Biochemist: The target is an ESAT-6-like protein from Mycobacteriaceae: MSQIRHSFAAIEGQLAEMTGTVAVLTAKREEMDSELTTWTNYWHGDAHEAANQFSRRVTSTLDNVITATNNYIKKANIANEEMRAQEATNAAQWA

The starting antibody Fv is: VH: EVQLVESGGGLVQPGGSLRLSCAASGFTISDYNMDWVRQAPGKGLEWVADVNPKDGLTIYNQRFKGRFTLSVDRSKNTLYLQMNSLRAEDTAVYYCARRQGRLRYFDYWGQGTLVTVSS VL: DIQMTQSPSSLSASVGDRVTITCKASQDIIILVAWYQQKPGKAPKLLIYSARRLQTGVPSRFSGSGSGTDFTLTISSLQPEDFATYYCQQGYGPRYTFGQGTKVEIK

Backbone model:
């Protein structure tokens, strides 16, 4: 039981690290929109459309990764909170 | 046109219950995260809860200690907030808001519905 | 949870003045900040997202800046319709919080 309690803190630290990493990725994703808007004002014709299609594929994939990672973090935080509450209940039964 | 219309507010006694509704039009709610935000008279904004309507996964502000339950009816494009064991400090205007999922800002808000908890 | 602290709590300014409102986060939230305007009896309205991005339909006199923990909303030339309360909001998560608000009054 005390080994499990120390593991809660480690899990929470890892989830906080993942949250920070996804936040950085989200900020970089936002920078891509700004740069792509500037860049697309420069190009015309077939090269412009091909670059736009590639850019949309890359940004869509990144958006899916960010969304999936955030959903995982949300689920993991909920599960960890439930396990902490169960541990507190178990400890109280022995008091 | 994106619209969010809250309803179900009113006067309720302490310990009572109330269910708020938020009807969305102009978009499909399962394409977004949806949130409740409240504002006590003369006070600032306080986030209440969110839901992803696709999977029903909900996070609550812990100040409410399980008294509030968020639910979704996707077929009616409607969000609900069930509030139980109401207290005087729950008196507020309750807003429904649409949240951009990646960047996490609230781009559209309803006009709110007033909940008054008083004897 | 992440605390958002706004300064000042209120201010008075004349039409045409440059107005600056600051918001400080209790931890690094990178650029995940939004700013809202709220007029009496109305719902909040989004002005700025991602610290510096102007929402569609918002006048260009509004701008945002900052990253990390310190963020700023600026109104370059205050107009009579800018009388309102302004809120910052962190989007870092998993739970969201708002600053306490800044009331801007026109002299």

Structural biologist: Every structure and binding outcome here is a prediction about the interface, with no experiment behind it.

Biochemist: Numbering each chain sequentially, the first edit is heavy L103E in CDR-H3. The starting design has no reliable placement on the target, so the leucine's contacts are unknown. Is there any binding benefit?

Structural biologist: Yes, a predicted benefit, and this becomes the best design so far. The antibody now settles into a position, but heavy Glu103 lies near target Glu30. Like charges should repel, so that contact doesn't explain the gain.

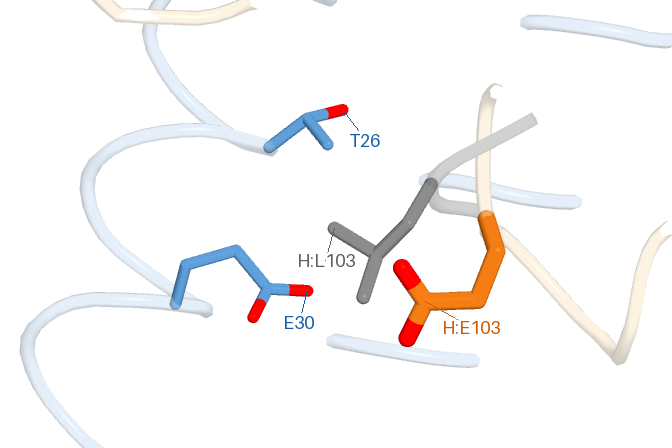
Heavy L103E beside target Thr26 and Glu30, with the old side chain gray, the new one orange and target residues blue. In every panel, a dashed line is a polar contact in that particular model; the text goes by what most predictions agree on, which may be fewer bonds.

Biochemist: Light Arg95, in CDR-L3, forms a salt bridge with target Glu81. Is light R95Y likely to make the antibody stickier?

Structural biologist: No, predicted binding is about unchanged, and the arginine stays. Tyrosine makes a hydrogen bond to the same glutamate, which may compensate for the lost salt bridge.

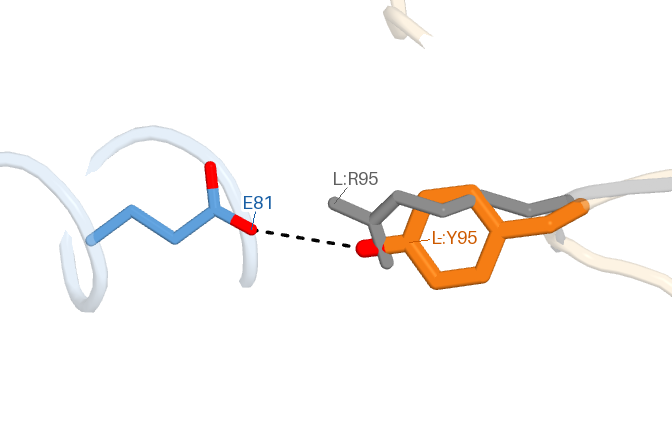
Light R95Y beside target Glu81.

Biochemist: Take heavy D55E+T58I+E103L. In CDR-H2, Asp55 has no consistent contact and Thr58 grazes target Lys74 and Ile78, while heavy Glu103 is near target Glu30. How does affinity respond?

Structural biologist: Predicted affinity falls sharply, so the edits are dropped. The variant has no dependable binding position. Undoing the earlier gain at heavy position 103 may contribute, but the three effects can't be separated.

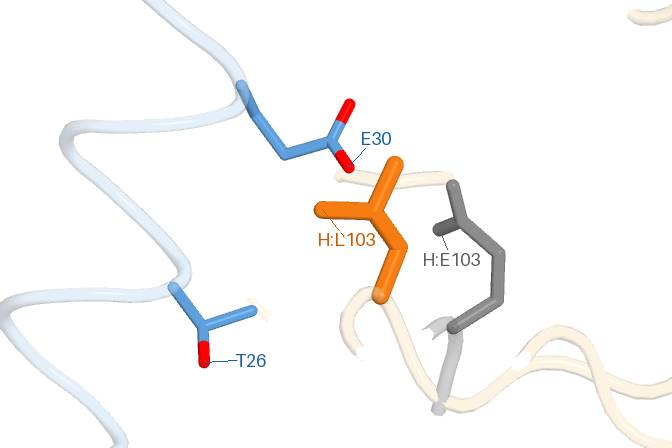
Heavy E103L near target Thr26 and Glu30, with the variant laid onto the earlier design's pose.

Biochemist: Back to light Arg95 and its salt bridge with target Glu81. How does light R95K alter the interaction?

Structural biologist: The modelled interaction is diminished, and arginine stays again. The antibody's placement becomes uncertain even though the charge is preserved. Since tyrosine is tolerated, a long side chain with a flat, hydrogen-bonding end may matter more than charge alone.

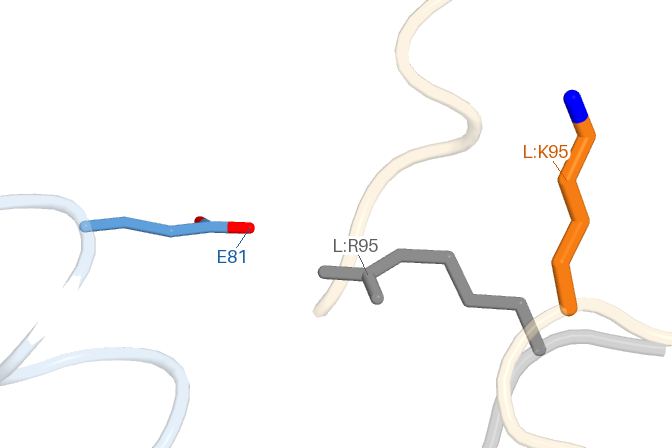
Light R95K beside target Glu81.

Biochemist: Now heavy T58I+R99I with light L32F. Heavy Thr58 brushes target Lys74 and Ile78, heavy Arg99 in CDR-H3 has no stable partner, and light Leu32 in CDR-L1 rests against target Ala23 and Thr26. Is this harmful or helpful?

Structural biologist: Very harmful in the prediction, so none is kept. No clear binding arrangement emerges. Phenylalanine may be too bulky against that helix, but either heavy edit could also be responsible.

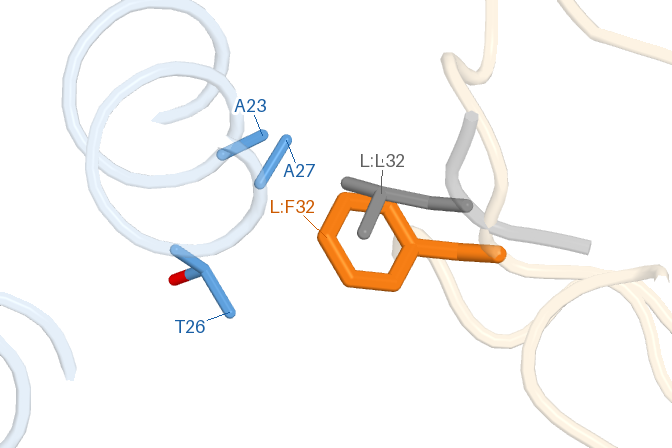
Light L32F with target Ala23, Thr26 and Ala27.

Biochemist: Heavy Asp55 makes no lasting contact with the target. Would you expect heavy D55E alone to help engagement?

Structural biologist: Yes, it is expected to help, and it joins L103E in the best design so far. Heavy Glu55 forms a salt bridge with target Lys75 and a hydrogen bond to Asn71, probably because the extra methylene brings its carboxylate within reach. Heavy Asn33 gains a hydrogen bond to target Lys74, and heavy Asn52 one to target Asn71. Heavy Leu57 settles against that asparagine while losing its backbone hydrogen bond to target Lys74.

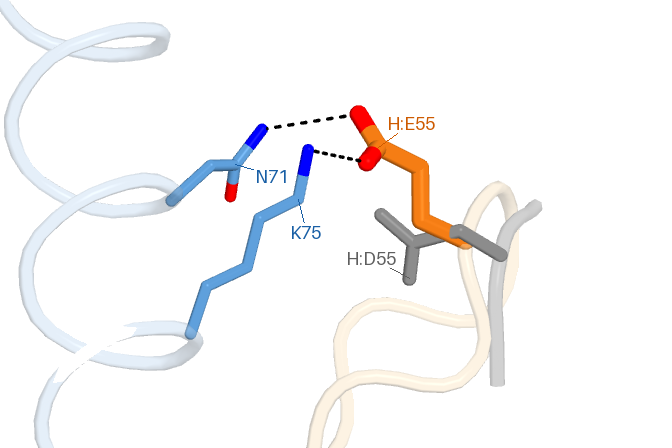
Heavy D55E with target Asn71 and Lys75.

Biochemist: Heavy Leu57, in CDR-H2, now lies against target Asn71, Lys74 and Lys75. Any binding benefit from heavy L57F?

Structural biologist: None. It's a large predicted liability, so leucine stays. The complex no longer takes a reliable shape. Perhaps the loops, as arranged in this design, can't accommodate the ring.

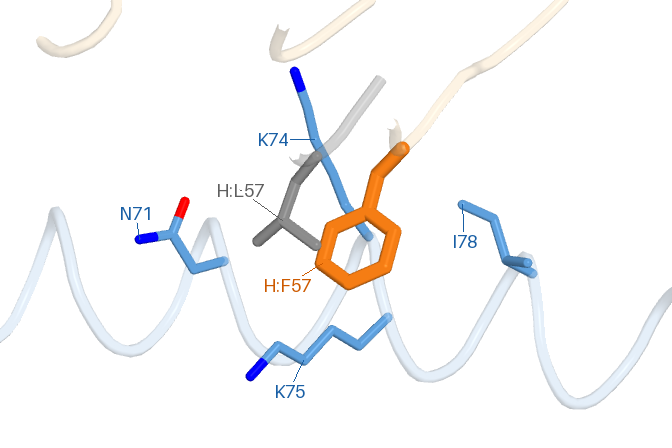
Heavy L57F with target Asn71, Lys74, Lys75 and Ile78.

Biochemist: Heavy Arg104, in CDR-H3, leans on target Thr26 and hydrogen bonds to Asn70. Is heavy R104Q likely to make the antibody stickier?

Structural biologist: No, it is predicted to be far less sticky, and the edit is set aside. Its position on the target is unresolved. Arginine reaches both target helices, and this particular design may depend on that reach.

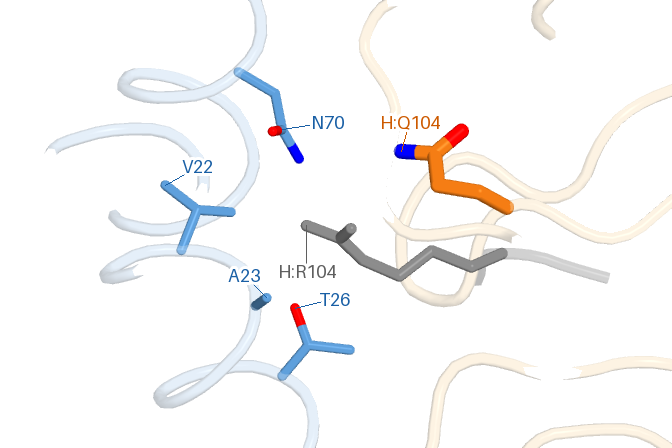
Heavy R104Q with target Val22, Ala23, Thr26 and Asn70.

Biochemist: Heavy Asn52, in CDR-H2, hydrogen bonds to target Asn71. What does heavy N52Y do to affinity?

Structural biologist: Computed affinity decreases greatly, so asparagine is retained. There are no trustworthy new contacts to inspect, but a large ring probably fits poorly where a small amide makes a close polar contact.

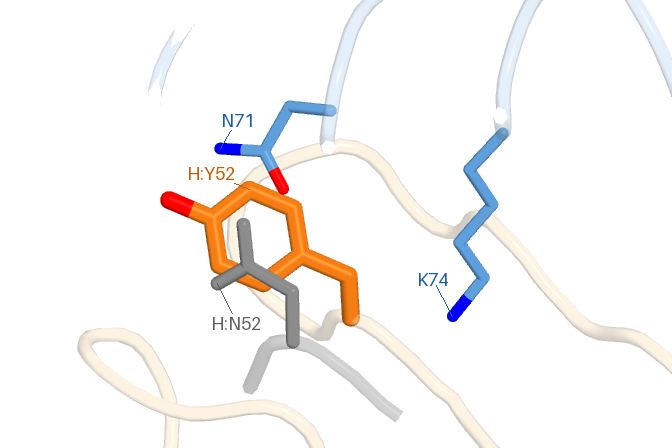
Heavy N52Y with target Asn71 and Lys74.

Biochemist: Light Ile31, in CDR-L1, sits against target Ala27. How does light I31L alter the interaction?

Structural biologist: The predicted interaction is much diminished, and isoleucine stays. The antibody loses its defined placement. The two side chains are the same size, so the fit against the helix may depend on where they branch.

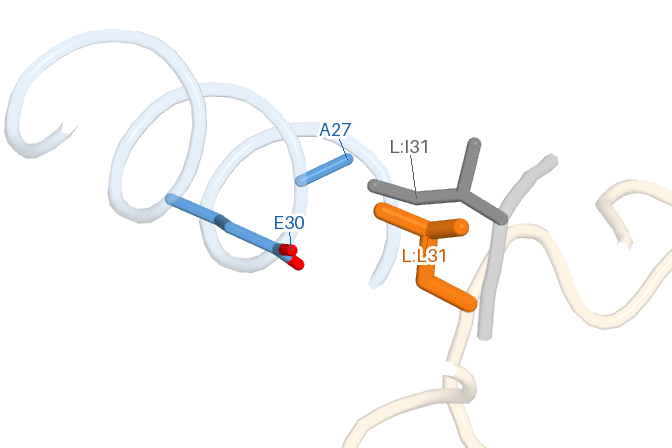
Light I31L with target Ala27 and Glu30.

Biochemist: Light Tyr96, in CDR-L3, has no persistent target contact. Is light Y96S harmful or helpful to the complex?

Structural biologist: Strongly harmful as modelled, so it is dropped. No dependable complex forms, and direct contacts don't explain why. The tyrosine's bulk may support the neighbouring loops in a way that serine cannot.

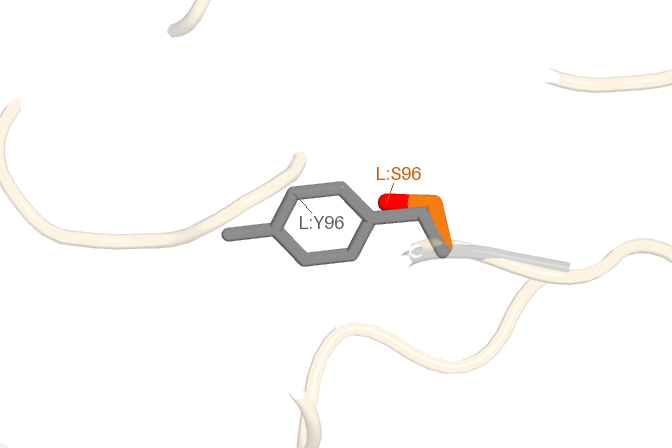
Light Y96S laid onto the earlier design's pose, with no target residue close enough to draw.

Biochemist: Heavy Ile59, in CDR-H2, presses against target Lys74. Would you expect heavy I59V to help engagement?

Structural biologist: No, it is expected to hinder it severely, and isoleucine remains. The binding position becomes unclear. Valine is a carbon shorter and may fail to reach the hydrocarbon part of the lysine.

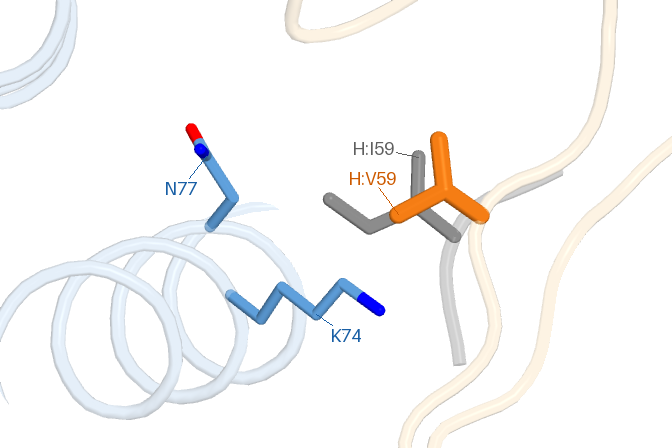
Heavy I59V with target Lys74 and Asn77.

Biochemist: Light Pro94, in CDR-L3, only skims target Thr19. Any binding benefit from light P94I?

Structural biologist: Yes, a predicted benefit, making this the best design so far. Light Ile94 nestles against target Asn77. Heavy Ile59 gains contact with target Ile78, heavy Arg102 forms a salt bridge with target Asp33, and light Arg53 hydrogen bonds to the backbone of target Glu30. Heavy Leu57 loses its packing against target Lys74. Replacing proline may relax the loop while supplying a side chain that reaches the other helix.

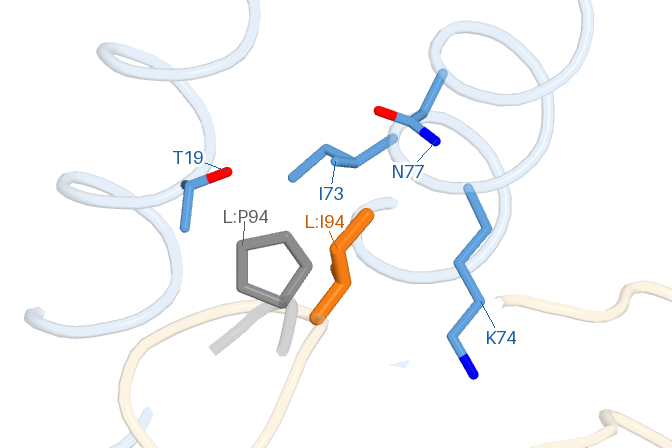
Light P94I with target Thr19, Ile73, Lys74 and Asn77.

Biochemist: Consider heavy L57F+E103L+R104Q. At present heavy Leu57 contacts target Asn71 and Lys75, heavy Glu103 is near target Glu30, and heavy Arg104 hydrogen bonds to target Asn70. Is this variant likely to be stickier?

Structural biologist: Yes, it is predicted to be stickier, and all three edits enter the best design so far. Heavy Phe57 covers target Asn71, Lys74, Lys75 and Ile78. Heavy Leu103 lightly meets target Thr26 and Glu30, and heavy Gln104 grazes target Asn70 and Lys74. Heavy Gly101 and Arg102 gain backbone hydrogen bonds to target Asn70 and Thr67 respectively, though the arginine loses its bridge to target Asp33. Light Tyr96 gains a hydrogen bond to target Lys74.

Relief of charge repulsion and a resettled CDR-H3 may explain it, but no single edit can take the credit. L57F and R104Q each fare badly alone in an earlier design, and Glu103 initially beats leucine, so their effects seem to depend on one another or on light Ile94.

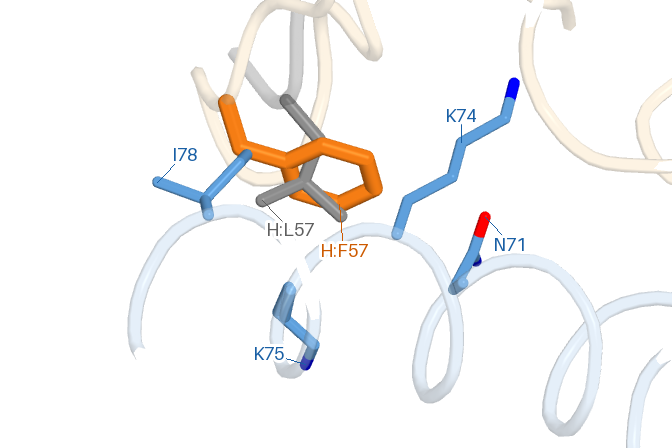
Heavy L57F with target Asn71, Lys74, Lys75 and Ile78.

Biochemist: Heavy Arg99 now lies near target Lys74, which is also positive. What is the effect of heavy R99L on affinity?

Structural biologist: Predicted affinity increases, and this is now the best design so far. Leucine makes only glancing contact with the lysine, so removing repulsion is the likely reason. Heavy Asn33 gains a hydrogen bond to target Asn71, and heavy Leu103 and Gln104 close in on target Glu30 and Asn70 respectively. Light Leu32 loses its packing against target Thr26, and light Arg53 its bond to the backbone of target Glu30.

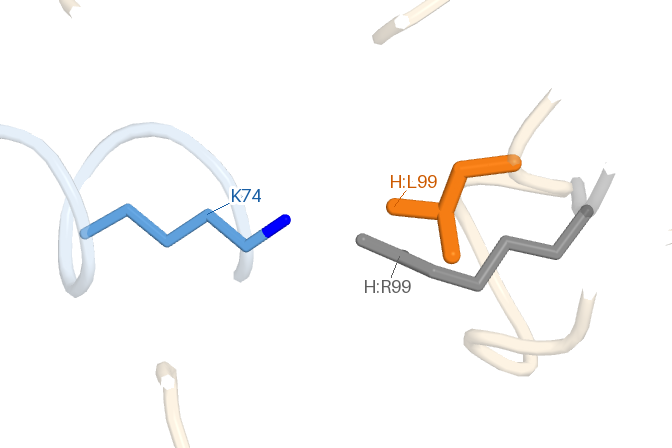
Heavy R99L beside target Lys74.

Biochemist: Heavy Phe57 now rests on target Asn71, Lys74 and Lys75. How does heavy F57T alter the interaction?

Structural biologist: It leaves the predicted strength about the same, so phenylalanine stays. Threonine keeps only the contact with target Lys75, and heavy Asn52 loses its hydrogen bond to target Asn71. The ring appears dispensable here, though the contacts don't show why those losses cost so little.

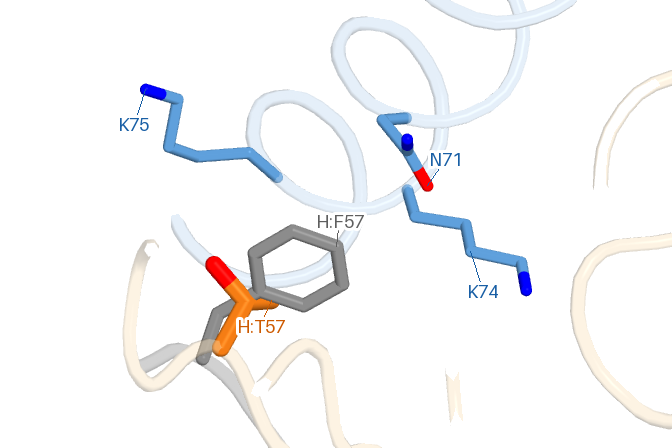
Heavy F57T with target Asn71, Lys74 and Lys75.

Biochemist: Light Tyr96 now hydrogen bonds to target Lys74. Is light Y96R harmful or helpful?

Structural biologist: Harmful by a wide predicted margin, and it is dropped. The antibody can't be placed with any certainty. Arginine would put a positive charge near the lysine again, and may also be a poor substitute for the ring's hydrophobic bulk.

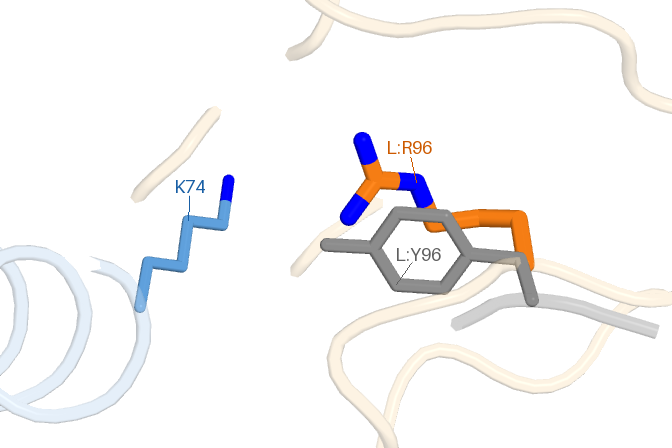
Light Y96R beside target Lys74.

Biochemist: Would you expect light Y96L, replacing that same partner of target Lys74, to help engagement?

Structural biologist: No, modelled engagement seems unaffected, and tyrosine stays. Leucine has no regular target contact. Heavy Asp50 loses its salt bridge to target Lys74, heavy Gln104 trades packing against target Asn70 for a hydrogen bond to that lysine, and heavy Glu55 gains a backbone hydrogen bond to target Lys75. Taken with serine and arginine, this suggests that uncharged bulk matters more here than the hydroxyl.

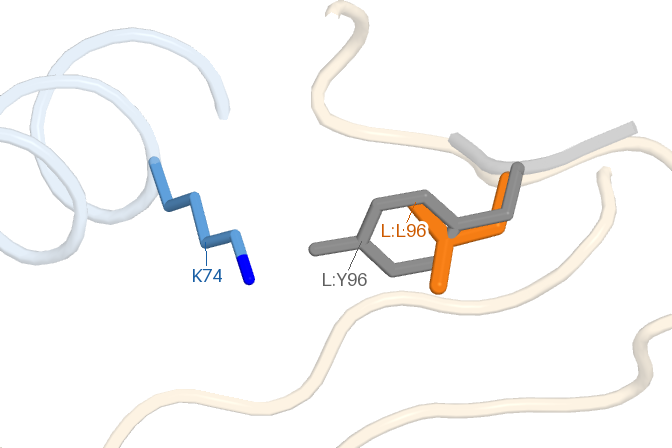
Light Y96L beside target Lys74.

Biochemist: Which design is best overall?

Structural biologist: The one with heavy D55E+L57F+R99L+R104Q and light P94I, with heavy position 103 back at its original leucine. It is predicted to bind far better than the starting design, with a confidently modelled interface. Its sequence is: VH: EVQLVESGGGLVQPGGSLRLSCAASGFTISDYNMDWVRQAPGKGLEWVADVNPKEGFTIYNQRFKGRFTLSVDRSKNTLYLQMNSLRAEDTAVYYCARLQGRLQYFDYWGQGTLVTVSS VL: DIQMTQSPSSLSASVGDRVTITCKASQDIIILVAWYQQKPGKAPKLLIYSARRLQTGVPSRFSGSGSGTDFTLTISSLQPEDFATYYCQQGYGIRYTFGQGTKVEIK

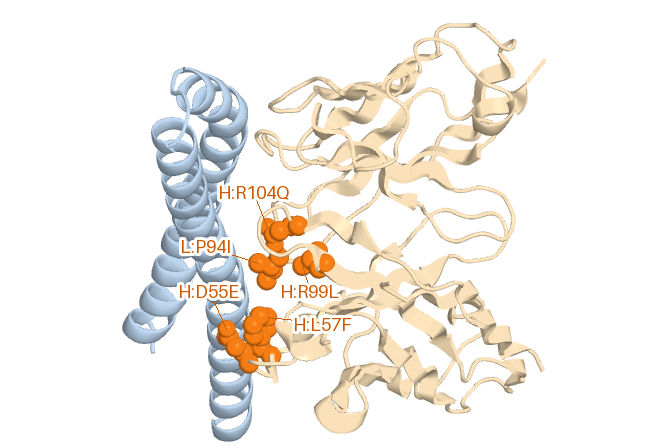
The final complex, with the target pale blue, the antibody pale orange and side chains that differ from the start as orange spheres.

Biochemist: What does this target want from a binder?

Structural biologist: The predictions favor covering two helices with closely fitted hydrophobic side chains and complementary charges. Light Ile30, Ile31, Leu32 and Tyr92 cover the small residues around target Gly20, Ala23 and Ala27. On the other helix, heavy Phe57 and Ile59 and light Ile94 surround target Lys74. Small amides at heavy Asn33 and Asn52 hydrogen bond to target Asn71, while CDR-H3 makes backbone hydrogen bonds to target Thr67 and Asn70.

Target Lys74 and Lys75 pair with acids, heavy Asp50 and the longer Glu55, and neutral leucine is favored over arginine at nearby heavy position 99. The target's acids pair with arginines: Glu30 and Asp63 with heavy Arg102, Glu30 and Asp33 with light Arg53, and Glu81 with light Arg95, where tyrosine also serves but lysine does less well.

Heavy positions 57, 103 and 104 are best judged together, since their predicted preferences shift with the surrounding design. Elsewhere, the predictions argue against a bulky ring at heavy 52, a shorter side chain at heavy 59, altered branching at light 31, a small residue at light 96 and positive charge beside target Lys74.